The binder, a nanobody, covers a largely nonpolar surface formed by a helix, a neighboring strand and a loop of its target, a type II toxin-antitoxin system HicA family toxin from Hyphomicrobiales.

Target sequence: MAGKVPLLEQMRRNPRADWTIDDIARLCTEHQIELETPSRGSHYKAISPHIAGHLTIPAARPIKTPYIRSLVMMIDVHLELRRQASLGD

Starting nanobody: EVQLLESGGGEVQPGGSLRLSCAASGFTFSDYHMSWYRQAPGKQREWVSTIYEMGQTLYAESVKGRFTISRDNAKNTLYLQMSSLRAEDTAVYYCATNRAKSSSGLARGIDYWGQGTLVTVKP

All structures and outcomes here are model predictions, untested by experiment. Residues are numbered sequentially along each chain, not by an antibody scheme. Each candidate is made from and compared with the parent sequence, the best design so far.

## Candidate 1: S35E and Q56Y

Binder Ser35 in CDR1 grazes target Met73, while Gln56 in CDR2 rests against target Thr56 and hydrogen-bonds to its backbone. With both mutated, predicted affinity is far lower, and no reliable pose emerges. A buried charge or a bulky ring at the strand could be responsible, but the two cannot be separated.

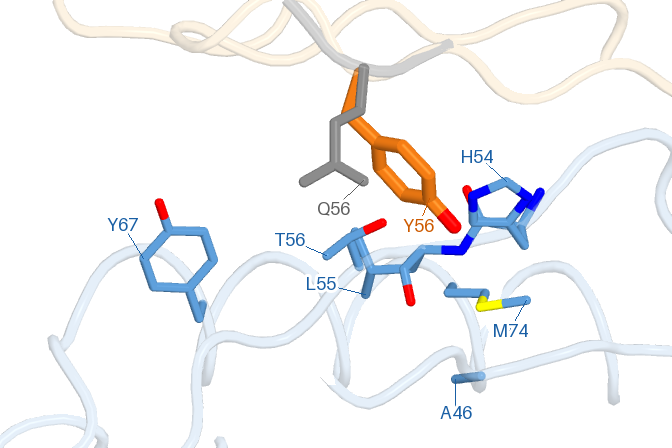
Q56Y near target Leu55, Thr56 and Tyr67, with the old side chain gray, the new one orange and target residues blue. In every panel, a dashed line is a polar contact in that particular model; a bond that most other predictions lack is treated as absent in the text.

## Candidate 2: A100Y

Ala100 in CDR3 has no consistent target contact. With tyrosine there, the candidate scores about level with the parent sequence and is not kept. The ring only brushes target Met73, probably burying too little surface to matter.

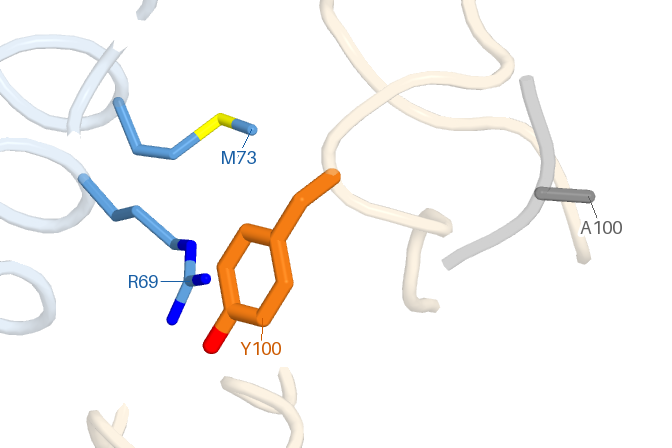
A100Y with target Arg69 and Met73.

## Candidate 3: Q56L

Leucine replaces binder Gln56, the hydrogen-bond partner of the target Thr56 backbone. This is a far poorer predicted binder, with no dependable placement on the target. A leucine side chain cannot hydrogen-bond, which suggests that the strand needs a polar partner.

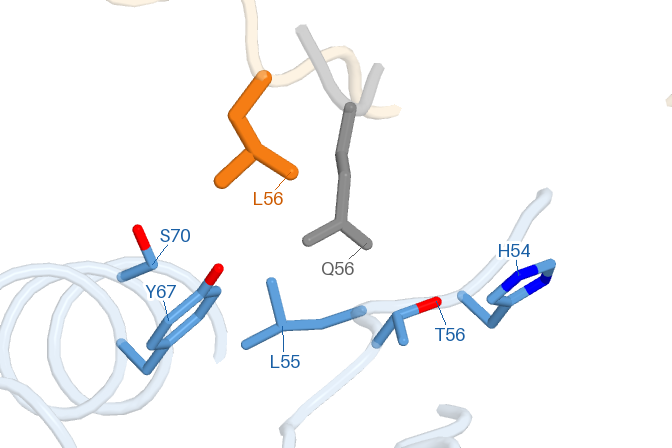
Q56L beside target His54, Leu55 and Thr56.

## Candidate 4: H33P

His33 in CDR1 lies against target Met73. Proline is predicted to strengthen binding and is carried forward. It keeps that contact, while binder Arg108 gains one with target Asp76. A compact nonpolar ring may suit methionine better than a polar imidazole does.

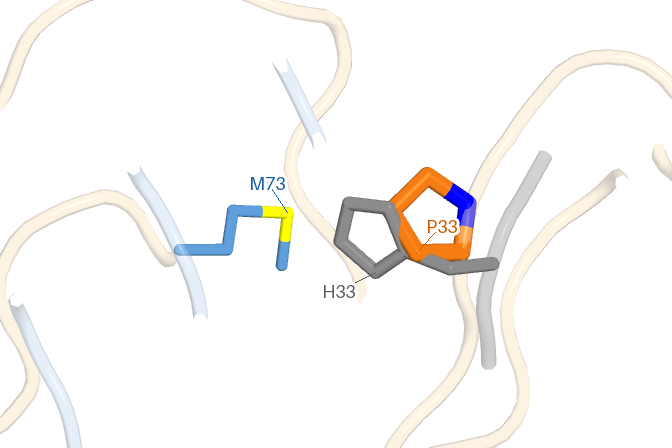
H33P next to target Met73.

## Candidate 5: L58V

Leu58 in CDR2 nestles among target Ile51, Gly53, His54 and Met74. Shortening it to valine is computed to be unfavorable. Of those contacts only Ile51 remains, so valine probably cannot fill the space. The pose also shifts: binder Asp31 and Pro33 engage target Arg69, while binder Glu61 and Lys64 leave target Ala52.

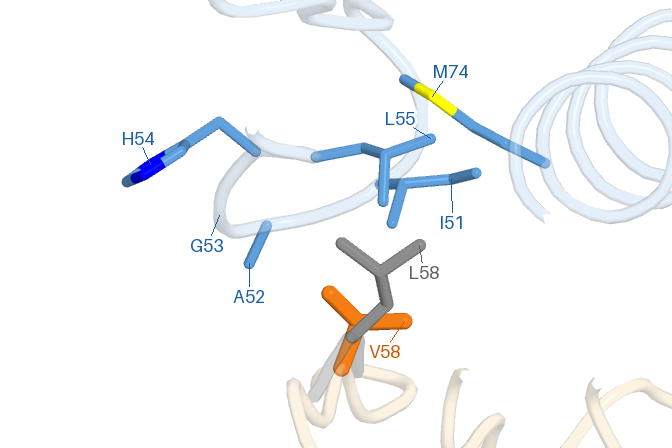
L58V among target Ile51, Gly53, His54 and Met74.

## Candidate 6: L106D

Leu106 in CDR3 makes only glancing contact with target Glu80. Predicted affinity is higher with aspartate, which enters the parent sequence. It lightly touches target Arg12, and binder Arg108 moves away from that like charge, also giving up its contacts with target Glu9 and Asp76. Better local charge balance is a possible reason, though these mixed changes do not settle it.

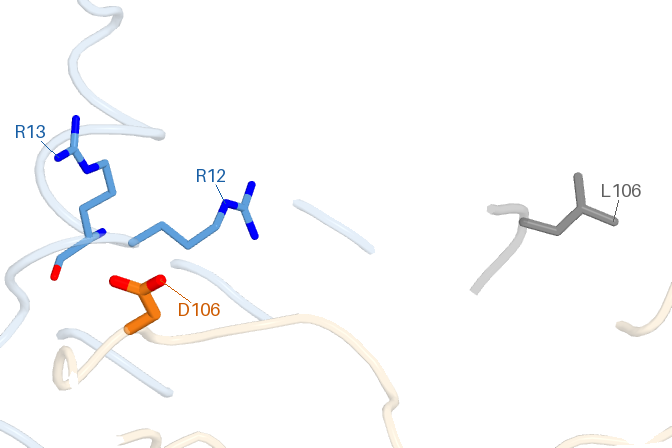
L106D with target Arg12 and Arg13.

## Candidate 7: Y59N

Tyr59 in CDR2 shares a backbone-to-backbone hydrogen bond with target Ala52. The asparagine candidate scores far below the parent sequence. That bond persists, so the contacts do not explain the loss.

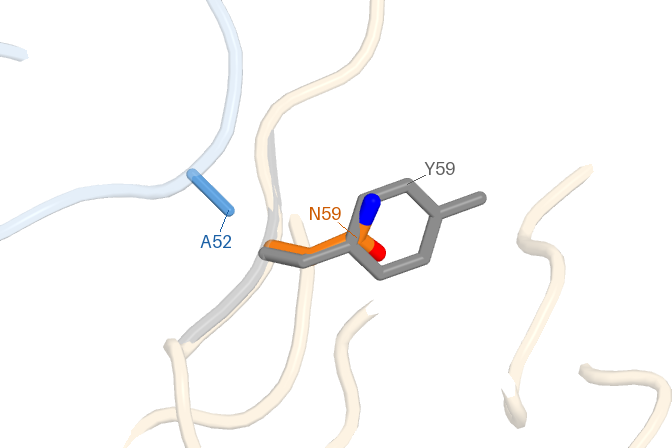
Y59N beside target Ala52.

## Candidate 8: A100Y

In a parent sequence now carrying Pro33 and Asp106, binder Ala100 just reaches target Arg69. Tyrosine gives a better predicted binder this time and is retained. Its ring lies against Arg69, plausibly gaining from the attraction between aromatic and cationic groups. The contrast with candidate 2 suggests that its value depends on the surrounding sequence.

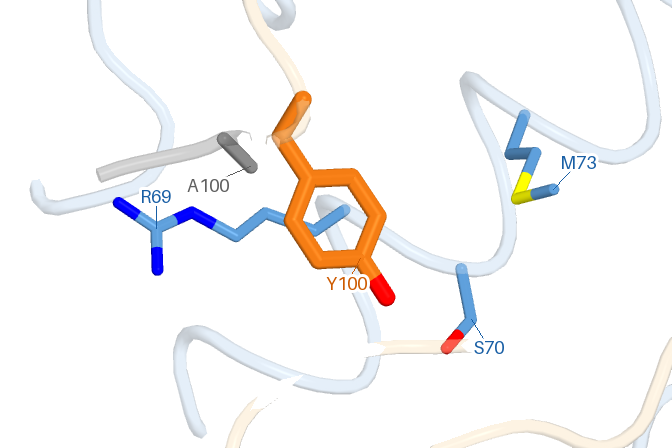
A100Y near target Arg69, Ser70 and Met73.

## Candidate 9: R99K and K101Y

Neither Arg99 nor Lys101 in CDR3 holds a lasting contact with the target. Together, the mutations are predicted to weaken binding. Binder Lys99 still has no regular partner, and Tyr101 meets target Arg69. That added contact does not account for the decline, which could come from either mutation.

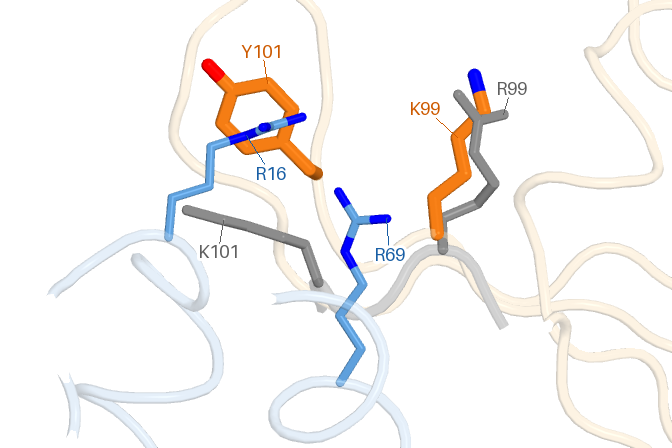
R99K and K101Y with target Arg16 and Arg69.

## Candidate 10: Y52G and Y100F

Tyr52 in CDR2 covers target Leu55, Ser70 and Met73, and binder Tyr100 leans on target Arg69. The double mutant has lower predicted affinity. Gly52 only skims Ser70, and Phe100 sits against target Arg12 instead. Removing the ring at 52 may cost more than a new salt bridge from binder Glu53 to Arg69 repays, although Y100F may also contribute.

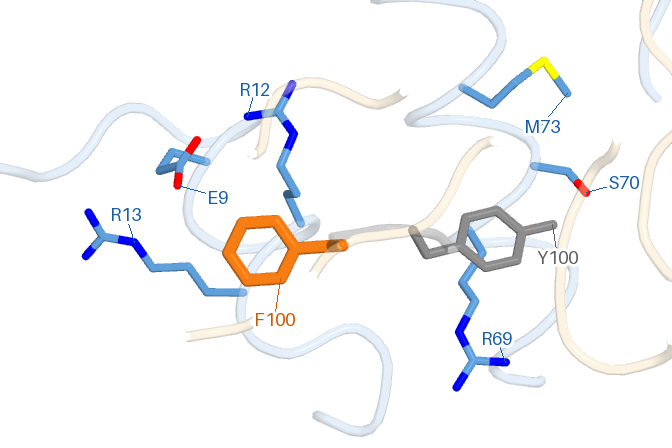
Y100F near target Arg12, Arg69 and Met73.

## Candidate 11: Y52F and D106L

Binder Tyr52 spans target Leu55, Ser70 and Met73, whereas binder Asp106 now lacks a stable contact. The pair of mutations is computed to be favorable, and both are carried forward. Phe52 keeps the same partners, and Leu106 makes no persistent contact. Dropping the hydroxyl may suit this mostly nonpolar patch, but this candidate alone cannot assign the gain.

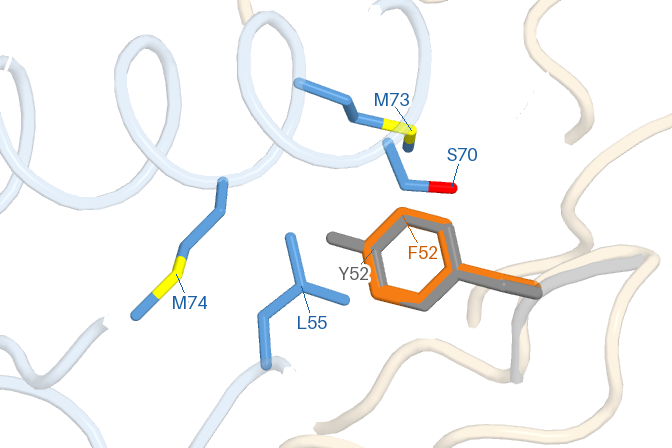
Y52F against target Leu55, Ser70, Met73 and Met74.

## Candidate 12: F52Y

This mutation returns the hydroxyl to binder Phe52, which sits on target Leu55, Ser70 and Met73. The candidate scores below the parent sequence. Tyrosine keeps those contacts and even adds a hydrogen bond to the target Met74 backbone. Phenylalanine is thus favored in its own right, perhaps because stripping water from the hydroxyl costs more than the bond returns.

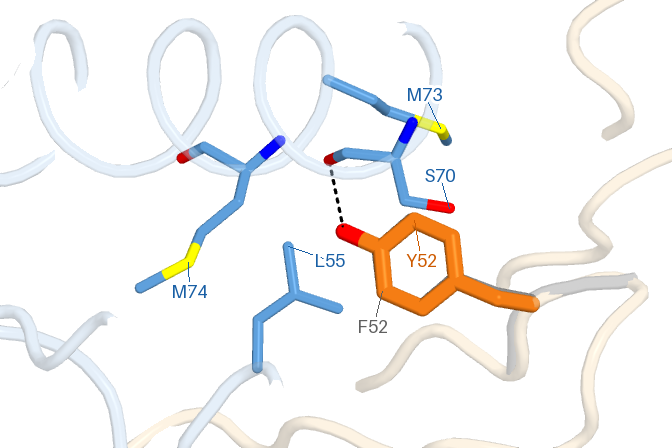
F52Y with target Leu55, Ser70, Met73 and Met74.

## Candidate 13: Q56N and Y59M

Binder Gln56 touches target Leu55 and Thr56 and bonds to the Thr56 backbone, while binder Tyr59 pairs through its backbone with target Ala52. The result is a poorer predicted binder. Both hydrogen bonds survive, although Asn56 loses the close fit against Thr56. Either mutation could be the cause.

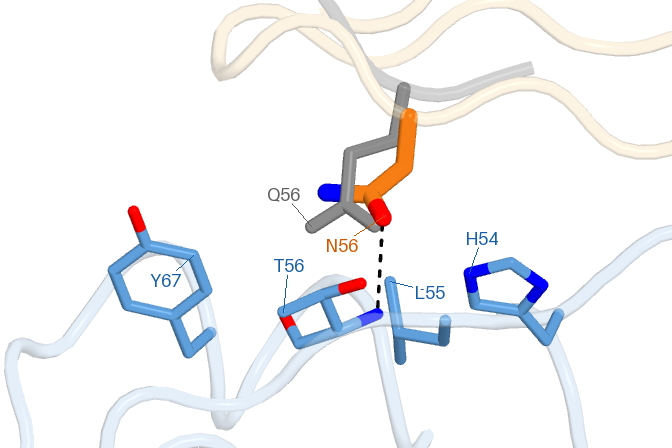
Q56N beside target Leu55 and Thr56.

## Candidate 14: F52A and R108S

Binder Phe52 contacts target Leu55, Ser70 and Met73, and Arg108 in CDR3 lies against target Asp76. Predicted affinity is lower with both shortened. Ala52 merely grazes Ser70, Ser108 has no regular partner, and binder Gln56 fits less closely against target Thr56. Lost packing is a likely cause, though neither mutation is isolated.

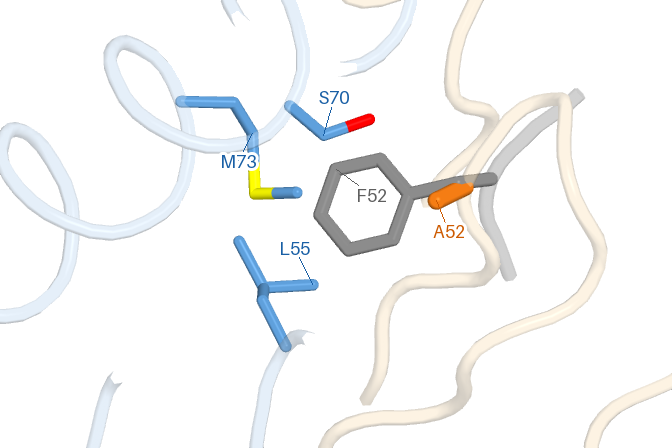
F52A near target Leu55, Ser70 and Met73.

## Candidate 15: Q56S

Binder Gln56 runs along target Leu55 and Thr56, bonding to the latter's backbone. Serine leaves predicted affinity essentially unchanged, and the parent sequence stays. Ser56 keeps the Leu55 contact and the hydrogen bond, suggesting that this bond matters more than side-chain length. Since asparagine makes the same contacts, lost packing on Thr56 is unlikely to explain candidate 13.

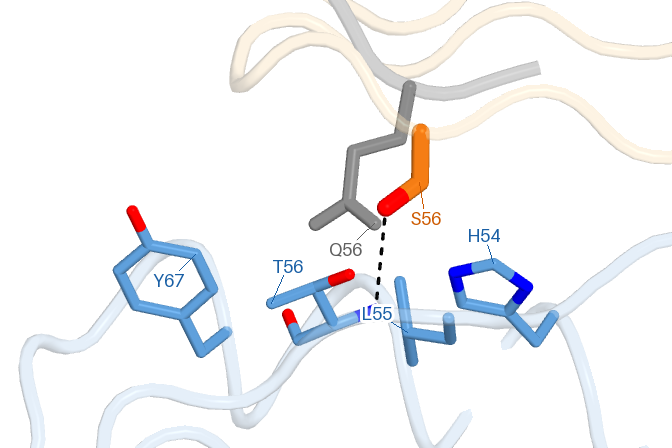
Q56S alongside target His54, Leu55 and Thr56.

## Candidate 16: L58D

Aspartate replaces binder Leu58 amid target Ile51, Gly53, His54 and Met74. The mutation is computed to be strongly unfavorable, and the complex cannot be modelled with confidence. Burying a carboxylate beside isoleucine and methionine is probably costly.

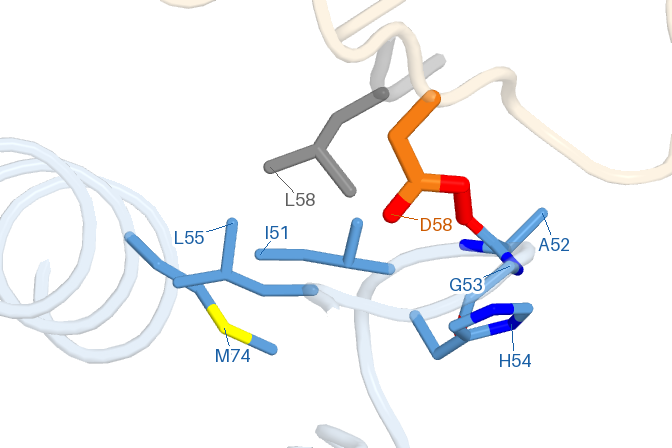
L58D among target Ile51, Gly53, His54 and Met74.

## Candidate 17: F52L and R108S

Binder Phe52 bridges target Leu55, Ser70 and Met73, while binder Arg108 meets target Asp76. These mutations are predicted to weaken binding. Leu52 retains Ser70 and Met73 but misses Leu55, and Ser108 still contacts Asp76. Leucine may cover the patch less fully than a ring, although R108S could share responsibility.

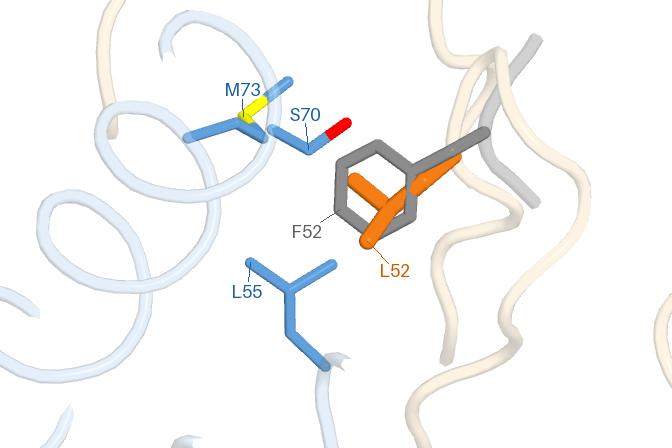
F52L with target Leu55, Ser70 and Met73.

## The final design

Candidate 11 is the best overall: EVQLLESGGGEVQPGGSLRLSCAASGFTFSDYPMSWYRQAPGKQREWVSTIFEMGQTLYAESVKGRFTISRDNAKNTLYLQMSSLRAEDTAVYYCATNRYKSSSGLARGIDYWGQGTLVTVKP

It scores far above the starting nanobody, and its interface is predicted with confidence. It carries H33P, Y52F and A100Y, with position 106 back at leucine.

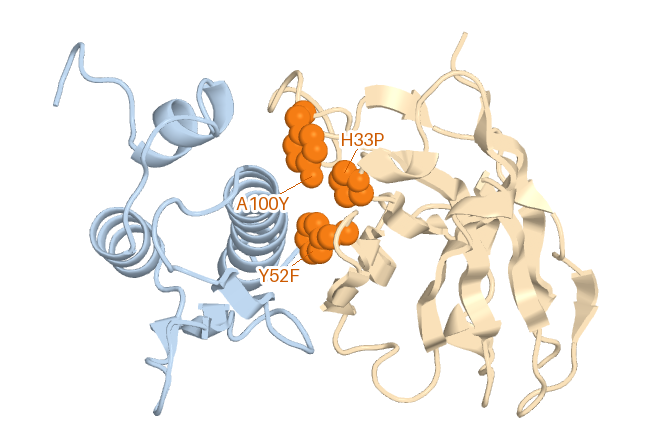
The final complex, with the target pale blue, the binder pale orange and the side chains changed by H33P, Y52F and A100Y as orange spheres.

## What the target wants from a binder

The predictions favor a nonpolar core built around CDR2. Phenylalanine at binder position 52 covers target Leu55, Ser70 and Met73, leucine at 58 reaches target Ile51 and Met74, and proline at 33 in CDR1 meets target Met73. Framework Trp47, which is never varied, extends this core to target Val77 and Leu81.

Around the core, the predictions favor glutamine or serine at binder position 56 to hydrogen-bond with the target Thr56 backbone, and tyrosine at 100 where it can lie against target Arg69. Tyrosine is also preferred at 59, for reasons its contacts do not reveal.

The changes to avoid in the binder are leucine at 56, a shorter or acidic residue at 58, asparagine at 59 and an added hydroxyl on the ring at 52. Smaller residues at 52 also look unfavorable, though they appear only alongside other mutations.